# Mutating an antibody Fv against a Syntrophomonadaceae toxin

The site on this Syntrophomonadaceae toxin posed a problem of mixed chemistry. Its loops and helices placed arginines close to acidic residues and beside exposed nonpolar rings, so a binder side chain suited to one neighbour could be at odds with the next. All structures and outcomes here were computed by a predictive model, not measured, and real binding may differ.

Target sequence: MADGEVRPRSEVISYLQDIHAKLMLDKINNLIIWPRADRKNERCMEELGLRHNDVADILQSLDEKHYHETVPDFDFPGERLWVFLYQYYEHVLYIKIKLRARVICVSFHGNEYED

Starting Fv: VH: QVQLPESGPRLVKPSETLSLTCSVSGESVSSPFVIWTWIRQHPGKGLEWIGNIDKDRSTLYSPSLKTRLTISIDTSKNQFYLRLNSATAADTAVYYCARMSSDGDLDDLAHLTMAVWGQGTTVTVSS VL: DIVMTQSPLSLPVTPGEPASISCRSSQSLVGTDGNTRLDWYLQKPGQSPQLLIYLVSNRASGVPDRFSGSGSGTYFTLKISRVEAEDVGVYYCMQDVGENYTFGQGTKVEIK

A model of the two together, with the target as the first chain:
Amino acid sequence: MADGEVRPRSEVISYLQDIHAKLMLDKINNLIIWPRADRKNERCMEELGLRHNDVADILQSLDEKHYHETVPDFDFPGERLWVFLYQYYEHVLYIKIKLRARVICVSFHGNEYED
Amino acid sequence: QVQLPESGPRLVKPSETLSLTCSVSGESVSSPFVIWTWIRQHPGKGLEWIGNIDKDRSTLYSPSLKTRLTISIDTSKNQFYLRLNSATAADTAVYYCARMSSDGDLDDLAHLTMAVWGQGTTVTVSS
Amino acid sequence: DIVMTQSPLSLPVTPGEPASISCRSSQSLVGTDGNTRLDWYLQKPGQSPQLLIYLVSNRASGVPDRFSGSGSGTYFTLKISRVEAEDVGVYYCMQDVGENYTFGQGTKVEIK
Repeated sequence: MADGEVRPRSEVISYLQDIHAKLMLDKINNLIIWPRADRKNERCMEELGLRHNDVADILQSLDEKHYHETVPDFDFPGERLWVFLYQYYEHVLYIKIKLRARVICVSFHGNEYED
Repeated sequence: QVQLPESGPRLVKPSETLSLTCSVSGESVSSPFVIWTWIRQHPGKGLEWIGNIDKDRSTLYSPSLKTRLTISIDTSKNQFYLRLNSATAADTAVYYCARMSSDGDLDDLAHLTMAVWGQGTTVTVSS
Repeated sequence: DIVMTQSPLSLPVTPGEPASISCRSSQSLVGTDGNTRLDWYLQKPGQSPQLLIYLVSNRASGVPDRFSGSGSGTYFTLKISRVEAEDVGVYYCMQDVGENYTFGQGTKVEIK
């Protein structure tokens, strides 16, 4: 497994602008929260009382200070996953996203877990 | 076409481990769009979900079974497995494996369903 | 667990008649994504279950137009406009919004 790497700040800012633009157009239809076999993302949302639109709002609030690393997407060669750490009350959320036609949120859960 | 034949012993003695194999053909068990599922059906009764696994070995187990249940995957054999320890007569059922997926690519992963099922294998737990 | 309760449990029909099956959930089936996560499966005699309807009202590939689904909240209905002999079997509703997947008890549709 390749280690994660840190991308230049300007690239992260540009990437976030693209993410935010998609969500500004349509928070509901331009965000997919990945359905995992263990339902980790949905369970985290339920525990924190978050709905789909709340996740979209959190993603829209991300900036480069939340950025942690970029990793290869081994399921889709040539694609990358962008990892952010986000303080939500007493929790630190591990957020892993990529951009296709929509924003794909692969991970949305407490930082004590890794994907 | 994807096929999911189940296999394993038809008769299991009480207190022993019930072990089944789902052999996946027509698709890699490592497919990123797929959750592999075990379902059972007791004699004369309805369907009961047992548990899920994906290519990353992330699992979800039925609460009633989780203390006895292990689901695992072997990518080299393109198979996934059910192990249910300490079998009792209450575990007598037809066991199905199923493929939980969507019809589309990544952009259509909003809802996953079980459109592909194995043919089922009957397991009897009896002395 | 979300309890799924079907009615009737047995439904004898004459070919050509309509059929209606209800499914009630113990709590809302609206998921975190806003979709109502209620699916219908059919198990024909001697066969494995097959997907019939997903997300309340969407017919799975190859499912005839005589099958339709409706409902919202906690109450859902599967309708067959004109039952054919090949439609006999046990119909199950299923939810996937809770911590686990649960099926209704099944409704056995048979020719009387």

Numbering is sequential along each chain, and binder residues are marked VH or VL. In the starting model, VH covered the target's Trp34 to Arg39 stretch and reached Asp75, Phe76 and Arg100, while VL met target Arg39, Met45 and His52.

Trial 1. VH L112I changed a CDR-H3 leucine that rested on target Pro35. The predicted consequence for complex formation was a loss, and the starting Fv remained the working design. The variant could not be placed reliably on the target. Since both residues are equally large and nonpolar, branching closer to the backbone may have spoiled the fit.

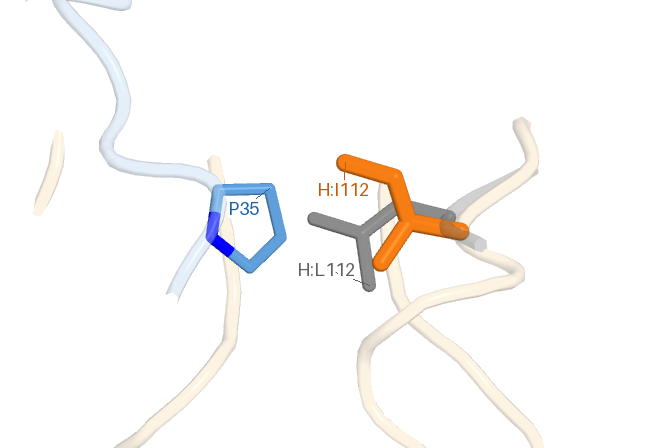
VH L112I beside target Pro35, with the old side chain gray, the new one orange and the target blue. Dashes in these pictures mark polar contacts in a single prediction; the text goes by what most predictions agree on, which may be fewer bonds.

Trial 2. VL N100G removed a CDR-L3 side chain at a position that only grazed target Arg39. The variant was expected to keep about the affinity of the working design and was not adopted. Glycine made the same marginal contact, suggesting that the amide had contributed little.

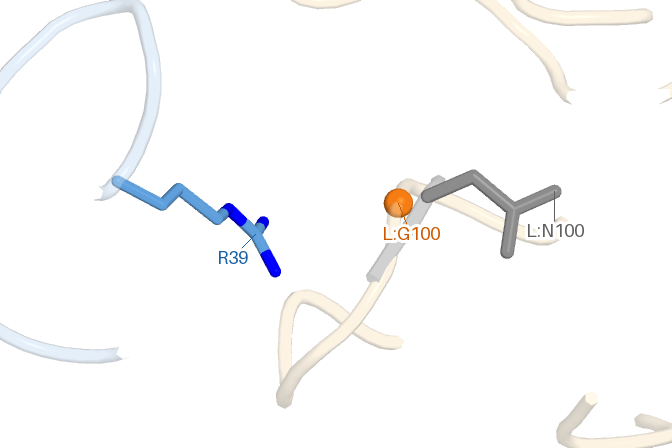
VL N100G near target Arg39.

Trial 3. VH D105N + VL G98D + VL E99D altered both CDR3 loops. VH Asp105 had brushed target Arg100, the VL Gly98 backbone had hydrogen-bonded to target Arg39, and VL Glu99 had scarcely reached target Arg39 and Arg43. Predicted binding improved, and all three mutations were carried forward. VL Asp99 formed salt bridges with both Arg39 and Arg43, whereas VL Asp98 only skimmed Arg39 and VH Asn105 had no stable partner. A backbone hydrogen bond to Arg39 passed from VL Asp96 to VL Val97, and VH Asp54 gained a bond to the target's Ala37 backbone. The shorter acid at VL 99 may have positioned its charge better, although no mutation was tested alone.

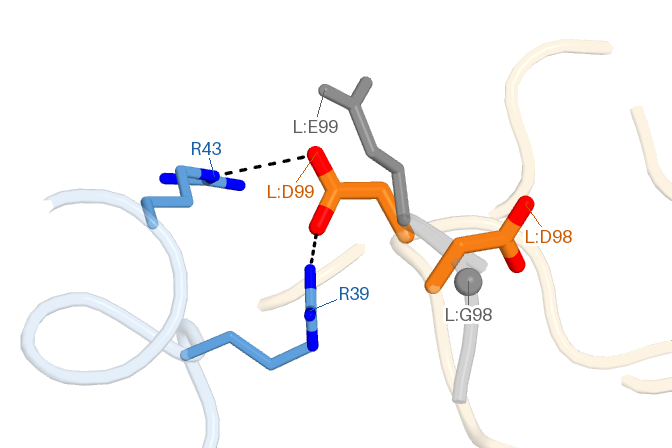
VL G98D + VL E99D with target Arg39 and Arg43.

Trial 4. VL G34D put an acid at a CDR-L1 position with no persistent target contact. The computed result was an improvement on the working design, and the mutation was kept. The aspartate formed a salt bridge with target Arg51, and nearby VL Thr32 gained contact with target Glu46. Pairing another arginine was the likely benefit.

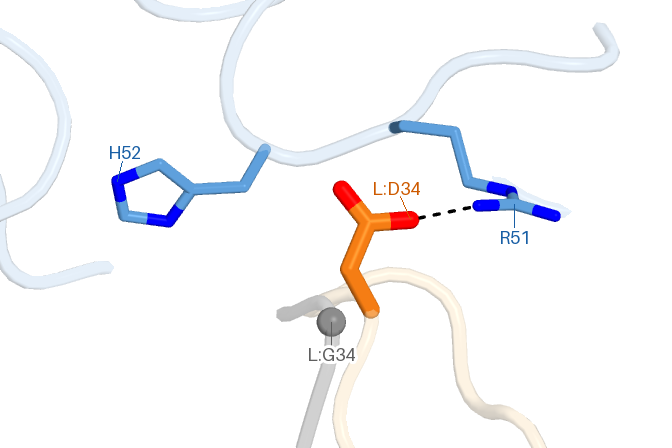
VL G34D with target Arg51 and His52.

Trial 5. VH K55H replaced a CDR-H2 lysine that lay against target Asp75 in a salt bridge. The histidine form was predicted to perform better than the working design and took its place. The ring stayed against Asp75, now with a hydrogen bond, and VH Leu106 gained packing against target Trp34 and Arg100. However, VH Phe33 left Trp34, and VH Asp56 came near the like charge of Asp75. A compact hydrogen-bonding ring perhaps suited this spot better than a long, flexible cation.

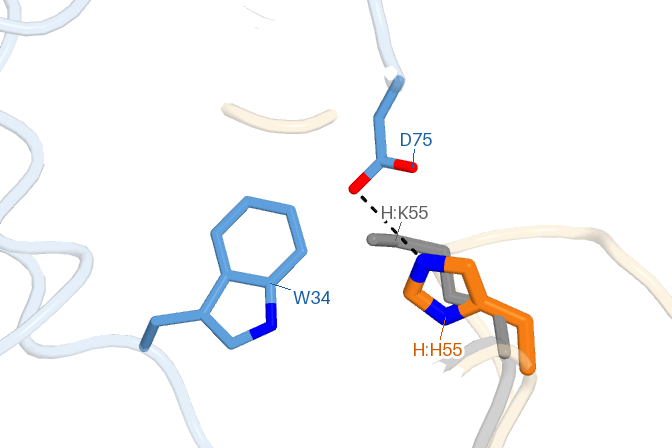
VH K55H with target Trp34 and Asp75.

Trial 6. VL T32N + VL D34G changed two CDR-L1 contacts. The threonine had leaned on target Met45 and shared a backbone-to-backbone hydrogen bond with target His52, while the aspartate had paired with target Arg51. Adding these mutations was expected to make binding much weaker, so they were dropped. No dependable arrangement of the complex emerged. Removing the salt bridge probably hurt, but earlier designs had docked with glycine at VL 34, so the more polar asparagine beside Met45 may also have mattered.

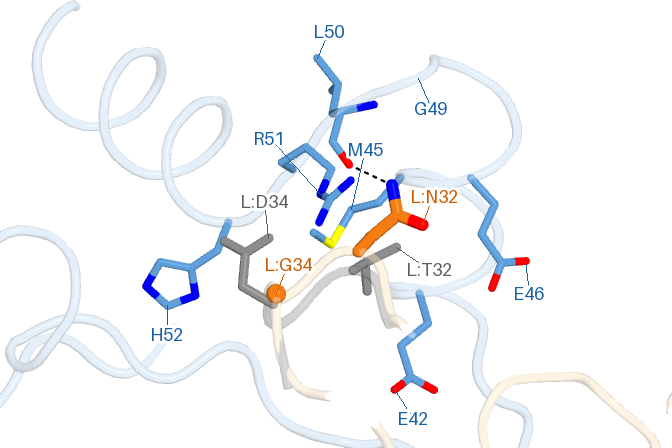
VL T32N + VL D34G with target residues including Met45, Glu46, Arg51 and His52.

Trial 7. VH D56Y replaced a CDR-H2 aspartate that formed a salt bridge with target Arg36 but also sat near acidic target Asp75. The modelled effect on complex formation was a large loss, and the aspartate stayed. Tyrosine settled against target Trp34. VH Phe33 moved from target Phe76 to Trp34, VH Leu106 lost Trp34, and VH Pro32 lost Asp75. The missing charge and rearranged packing apparently outweighed any relief from repulsion.

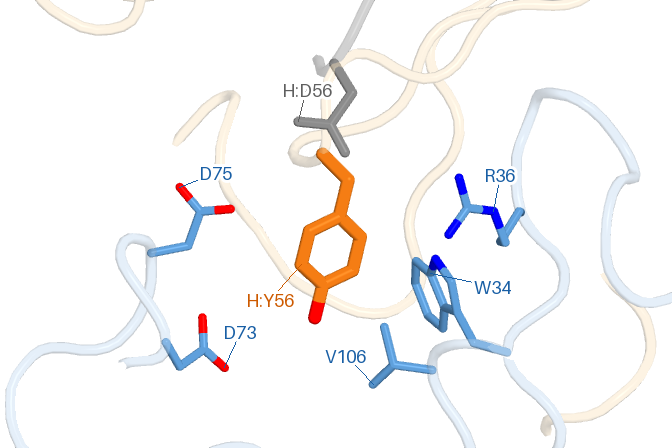
VH D56Y with target residues including Trp34, Arg36 and Asp75.

Trial 8. VH D107H + VL T32P changed a CDR-H3 aspartate whose backbone bonded to target Arg102, along with the threonine at target Met45 and His52. The variant was predicted to lose much of its affinity and was set aside. VH His107 only brushed target Asn29, and VH Leu106 came away from target Trp34 and Arg100. VL Pro32 lay against target Glu42, Met45 and Glu46 but lacked the His52 bond. Proline restricts the backbone and has no amide hydrogen, which could explain that missing bond, though either mutation might have caused the decline.

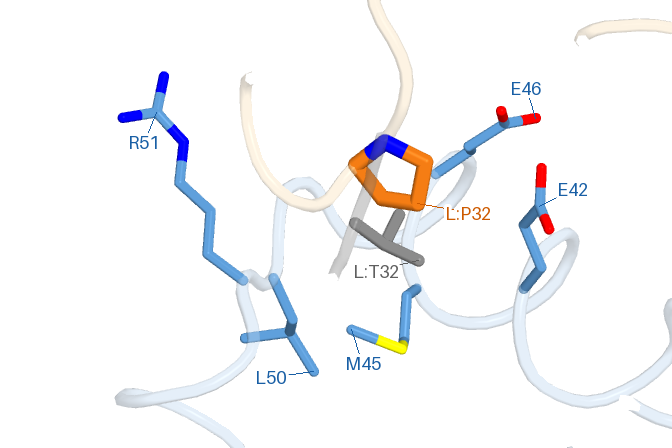
VL T32P with target residues including Glu42, Met45 and Glu46.

Trial 9. VH L109V shortened a CDR-H3 leucine lying across target Trp34 and Pro35. Modelled binding worsened, and leucine was retained. Valine touched the same two residues, while VH Phe33 replaced VH Pro32 against Trp34. The contacts did not clearly explain the loss, though the smaller side chain may have covered the rings less well.

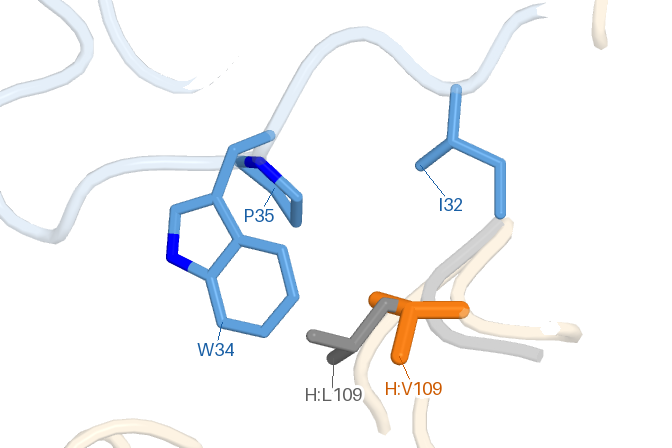
VH L109V with target Ile32, Trp34 and Pro35.

Trial 10. VH I53A + VH S58G + VH L112S trimmed three side chains. The isoleucine had lightly touched target Ala37, the serine had rested against target Asp38, and the leucine had covered target Pro35. The prediction was a large regression from the working design, which stayed unchanged. The model found no convincing binding position. Lost packing was a plausible cause, consistent with the sensitivity of VH 112 in trial 1, but the three effects could not be separated.

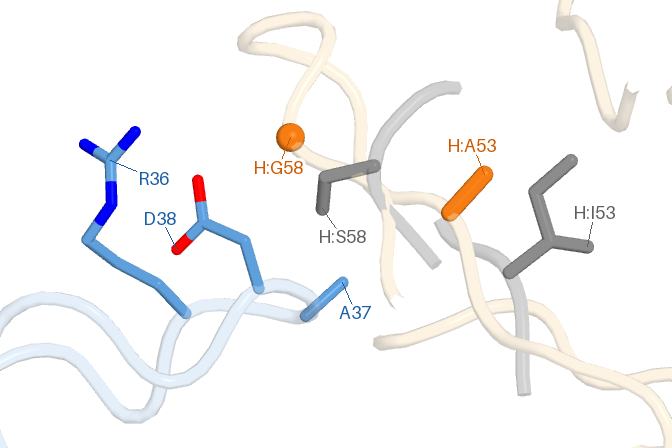
VH I53A + VH S58G with target Arg36, Ala37 and Asp38.

Trial 11. VH D54L + VH D56Y + VL D98E replaced three aspartates. The first had contacted target Ala37 and bonded to its backbone, the second had paired with target Arg36, and the third had grazed target Arg39. This form was computed to perform far worse than the working design and was discarded. Its placement on the target was uncertain. It included the tyrosine that had been unfavorable alone, and leucine's inability to make a side-chain hydrogen bond may have added to the cost.

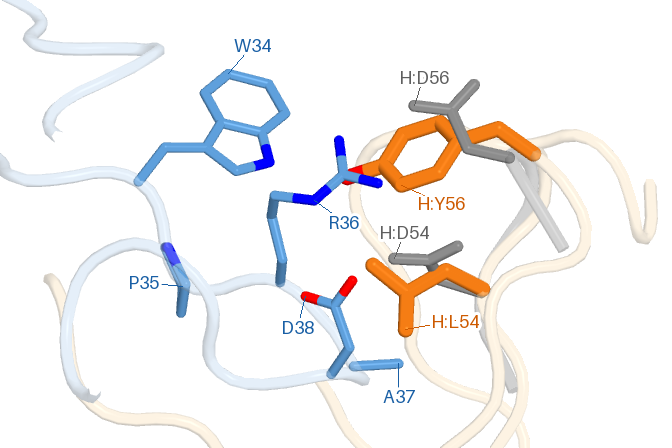
VH D54L + VH D56Y, overlaid on the earlier design's pose, with target Trp34 through Asp38.

Trial 12. VH I53M + VH D56Y changed the isoleucine at the edge of target Ala37 and the aspartate paired with target Arg36. Together they were expected to make binding far weaker, and neither was kept. Methionine remained marginal to Ala37, tyrosine now lay against Arg36, and VH Pro32 lost target Trp34. Tyrosine had thus found different partners here and in trial 7 with similar outcomes, suggesting that aromatic contact could not substitute for the small acid.

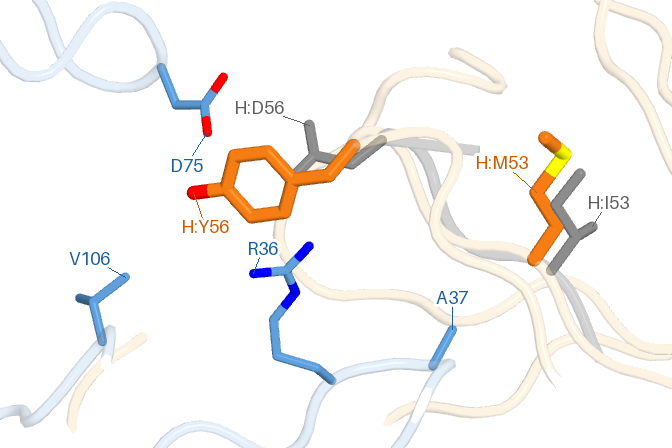
VH I53M + VH D56Y with target residues including Arg36, Ala37 and Asp75.

Trial 13. VH D107E + VH A110T lengthened the aspartate whose backbone bonded to target Arg102 and replaced a CDR-H3 alanine with no lasting target contact. The predicted consequence for complex formation was a gain, and both entered the working design. In place of the Arg102 bond, VH Glu107 lay along target Arg100 and formed a salt bridge with it. VH Thr110 still had no steady partner. The extra methylene probably brought the acid within reach, though an effect of threonine on loop shape could not be excluded.

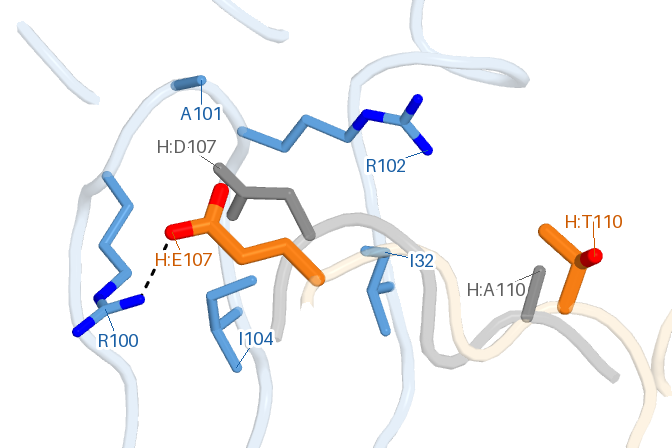
VH D107E + VH A110T with target residues including Arg100, Ala101 and Arg102.

Trial 14. VH L60F + VL D34Y put aromatic rings in place of a CDR-H2 leucine resting on target Arg39 and the aspartate paired with target Arg51. The variant was expected to lose affinity sharply and was not carried forward. VH Phe60 contacted target Asp38 instead. VL Tyr34 lay against target Arg51, His52 and Asn53 and bonded to the Asn53 backbone. The Arg51 salt bridge disappeared, as did the one from VL Asp99 to target Arg43 and the bond from VH Ser58 to the Asp38 backbone. The added packing seemed a poor exchange for these polar contacts, although neither mutation was isolated.

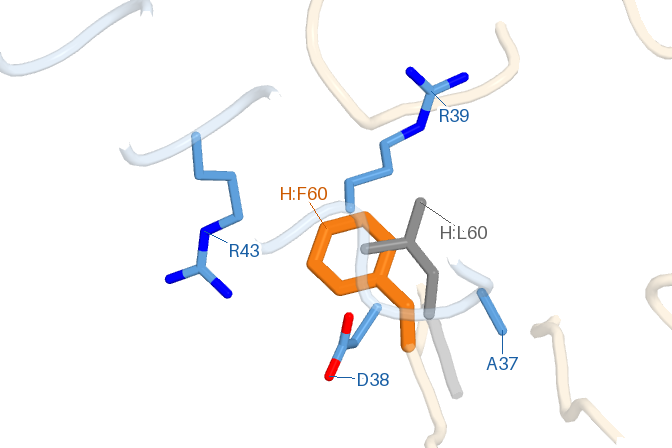
VH L60F with target Ala37, Asp38, Arg39 and Arg43.

Trial 15. VL T32L enlarged the threonine that touched target Met45 and Glu46 and bonded through its backbone to target His52. Predicted binding held about level, and threonine was retained. Leucine preserved those contacts and reached target Glu42, while the VL Gly31 backbone gained a bond to target Arg51. The position apparently had room for a larger nonpolar group but drew no clear benefit from it.

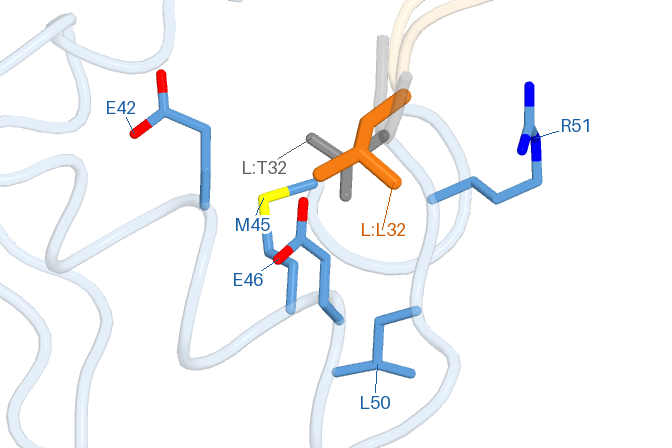
VL T32L with target residues including Glu42, Met45, Glu46 and Arg51.

Trial 16. VH S58D introduced a charge at the CDR-H2 serine that touched target Asp38 and hydrogen-bonded to its backbone. The computed result was a large regression from the working design, and serine stayed. The new aspartate formed salt bridges with target Arg36 and Lys40, but it lacked the backbone bond and pressed against negatively charged Asp38. Elsewhere, VH Asp56 regained its salt bridge with Arg36, while VH Glu107 lost target Arg100 and VH Pro32 lost target Trp34. Repulsion and the lost contacts probably cost more than the new ion pairs supplied.

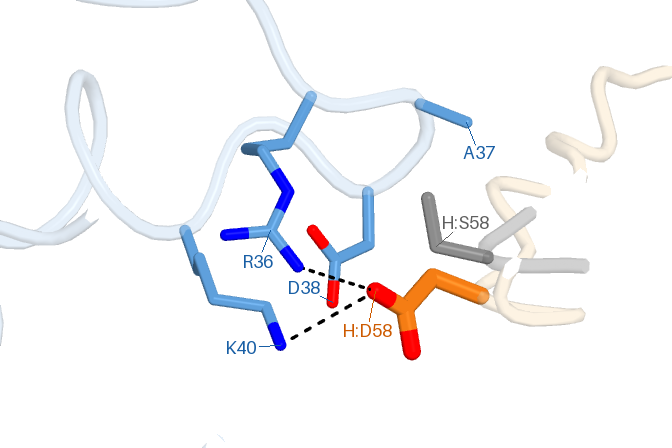
VH S58D with target Arg36, Ala37, Asp38 and Lys40.

The best design overall came from trial 13 and carried VH K55H + VH D105N + VH D107E + VH A110T + VL G34D + VL G98D + VL E99D. It was predicted to bind far better than the starting Fv, and its interface was modelled with confidence.

Final Fv: VH: QVQLPESGPRLVKPSETLSLTCSVSGESVSSPFVIWTWIRQHPGKGLEWIGNIDHDRSTLYSPSLKTRLTISIDTSKNQFYLRLNSATAADTAVYYCARMSSDGNLEDLTHLTMAVWGQGTTVTVSS VL: DIVMTQSPLSLPVTPGEPASISCRSSQSLVGTDDNTRLDWYLQKPGQSPQLLIYLVSNRASGVPDRFSGSGSGTYFTLKISRVEAEDVGVYYCMQDVDDNYTFGQGTKVEIK

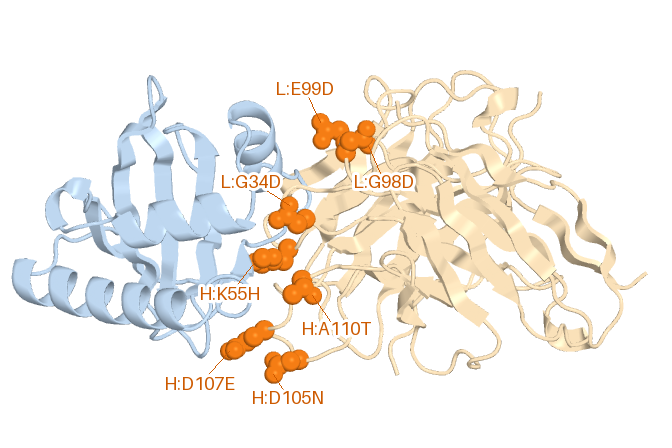
The whole final complex, with the target pale blue, the binder pale orange and side chains that differ from the start as orange spheres.

For this target, the predictions favored acids placed to meet its arginines: VL Asp34 at Arg51, VL Asp99 at Arg39 and Arg43, and VH Glu107 at Arg100. Only the first was introduced alone. They also favored keeping VH Asp56, although its salt bridge with target Arg36 was absent from the final model. Directly against the target's acids, hydrogen-bonding side chains were preferred, with VH His55 at Asp75 and VH Ser58 at the Asp38 backbone, while VH Asp54 held the target's Ala37 backbone. The nonpolar patch at target Trp34 and Pro35 was best served by leucines at VH 109 and 112. VL 32 accepted threonine or leucine, both of which preserved the backbone bond to target His52.

The predictions argued against shortening or reshaping those two VH leucines, exchanging arginine-facing aspartates for tyrosine, and setting an acid against target Asp38, even where it formed new salt bridges.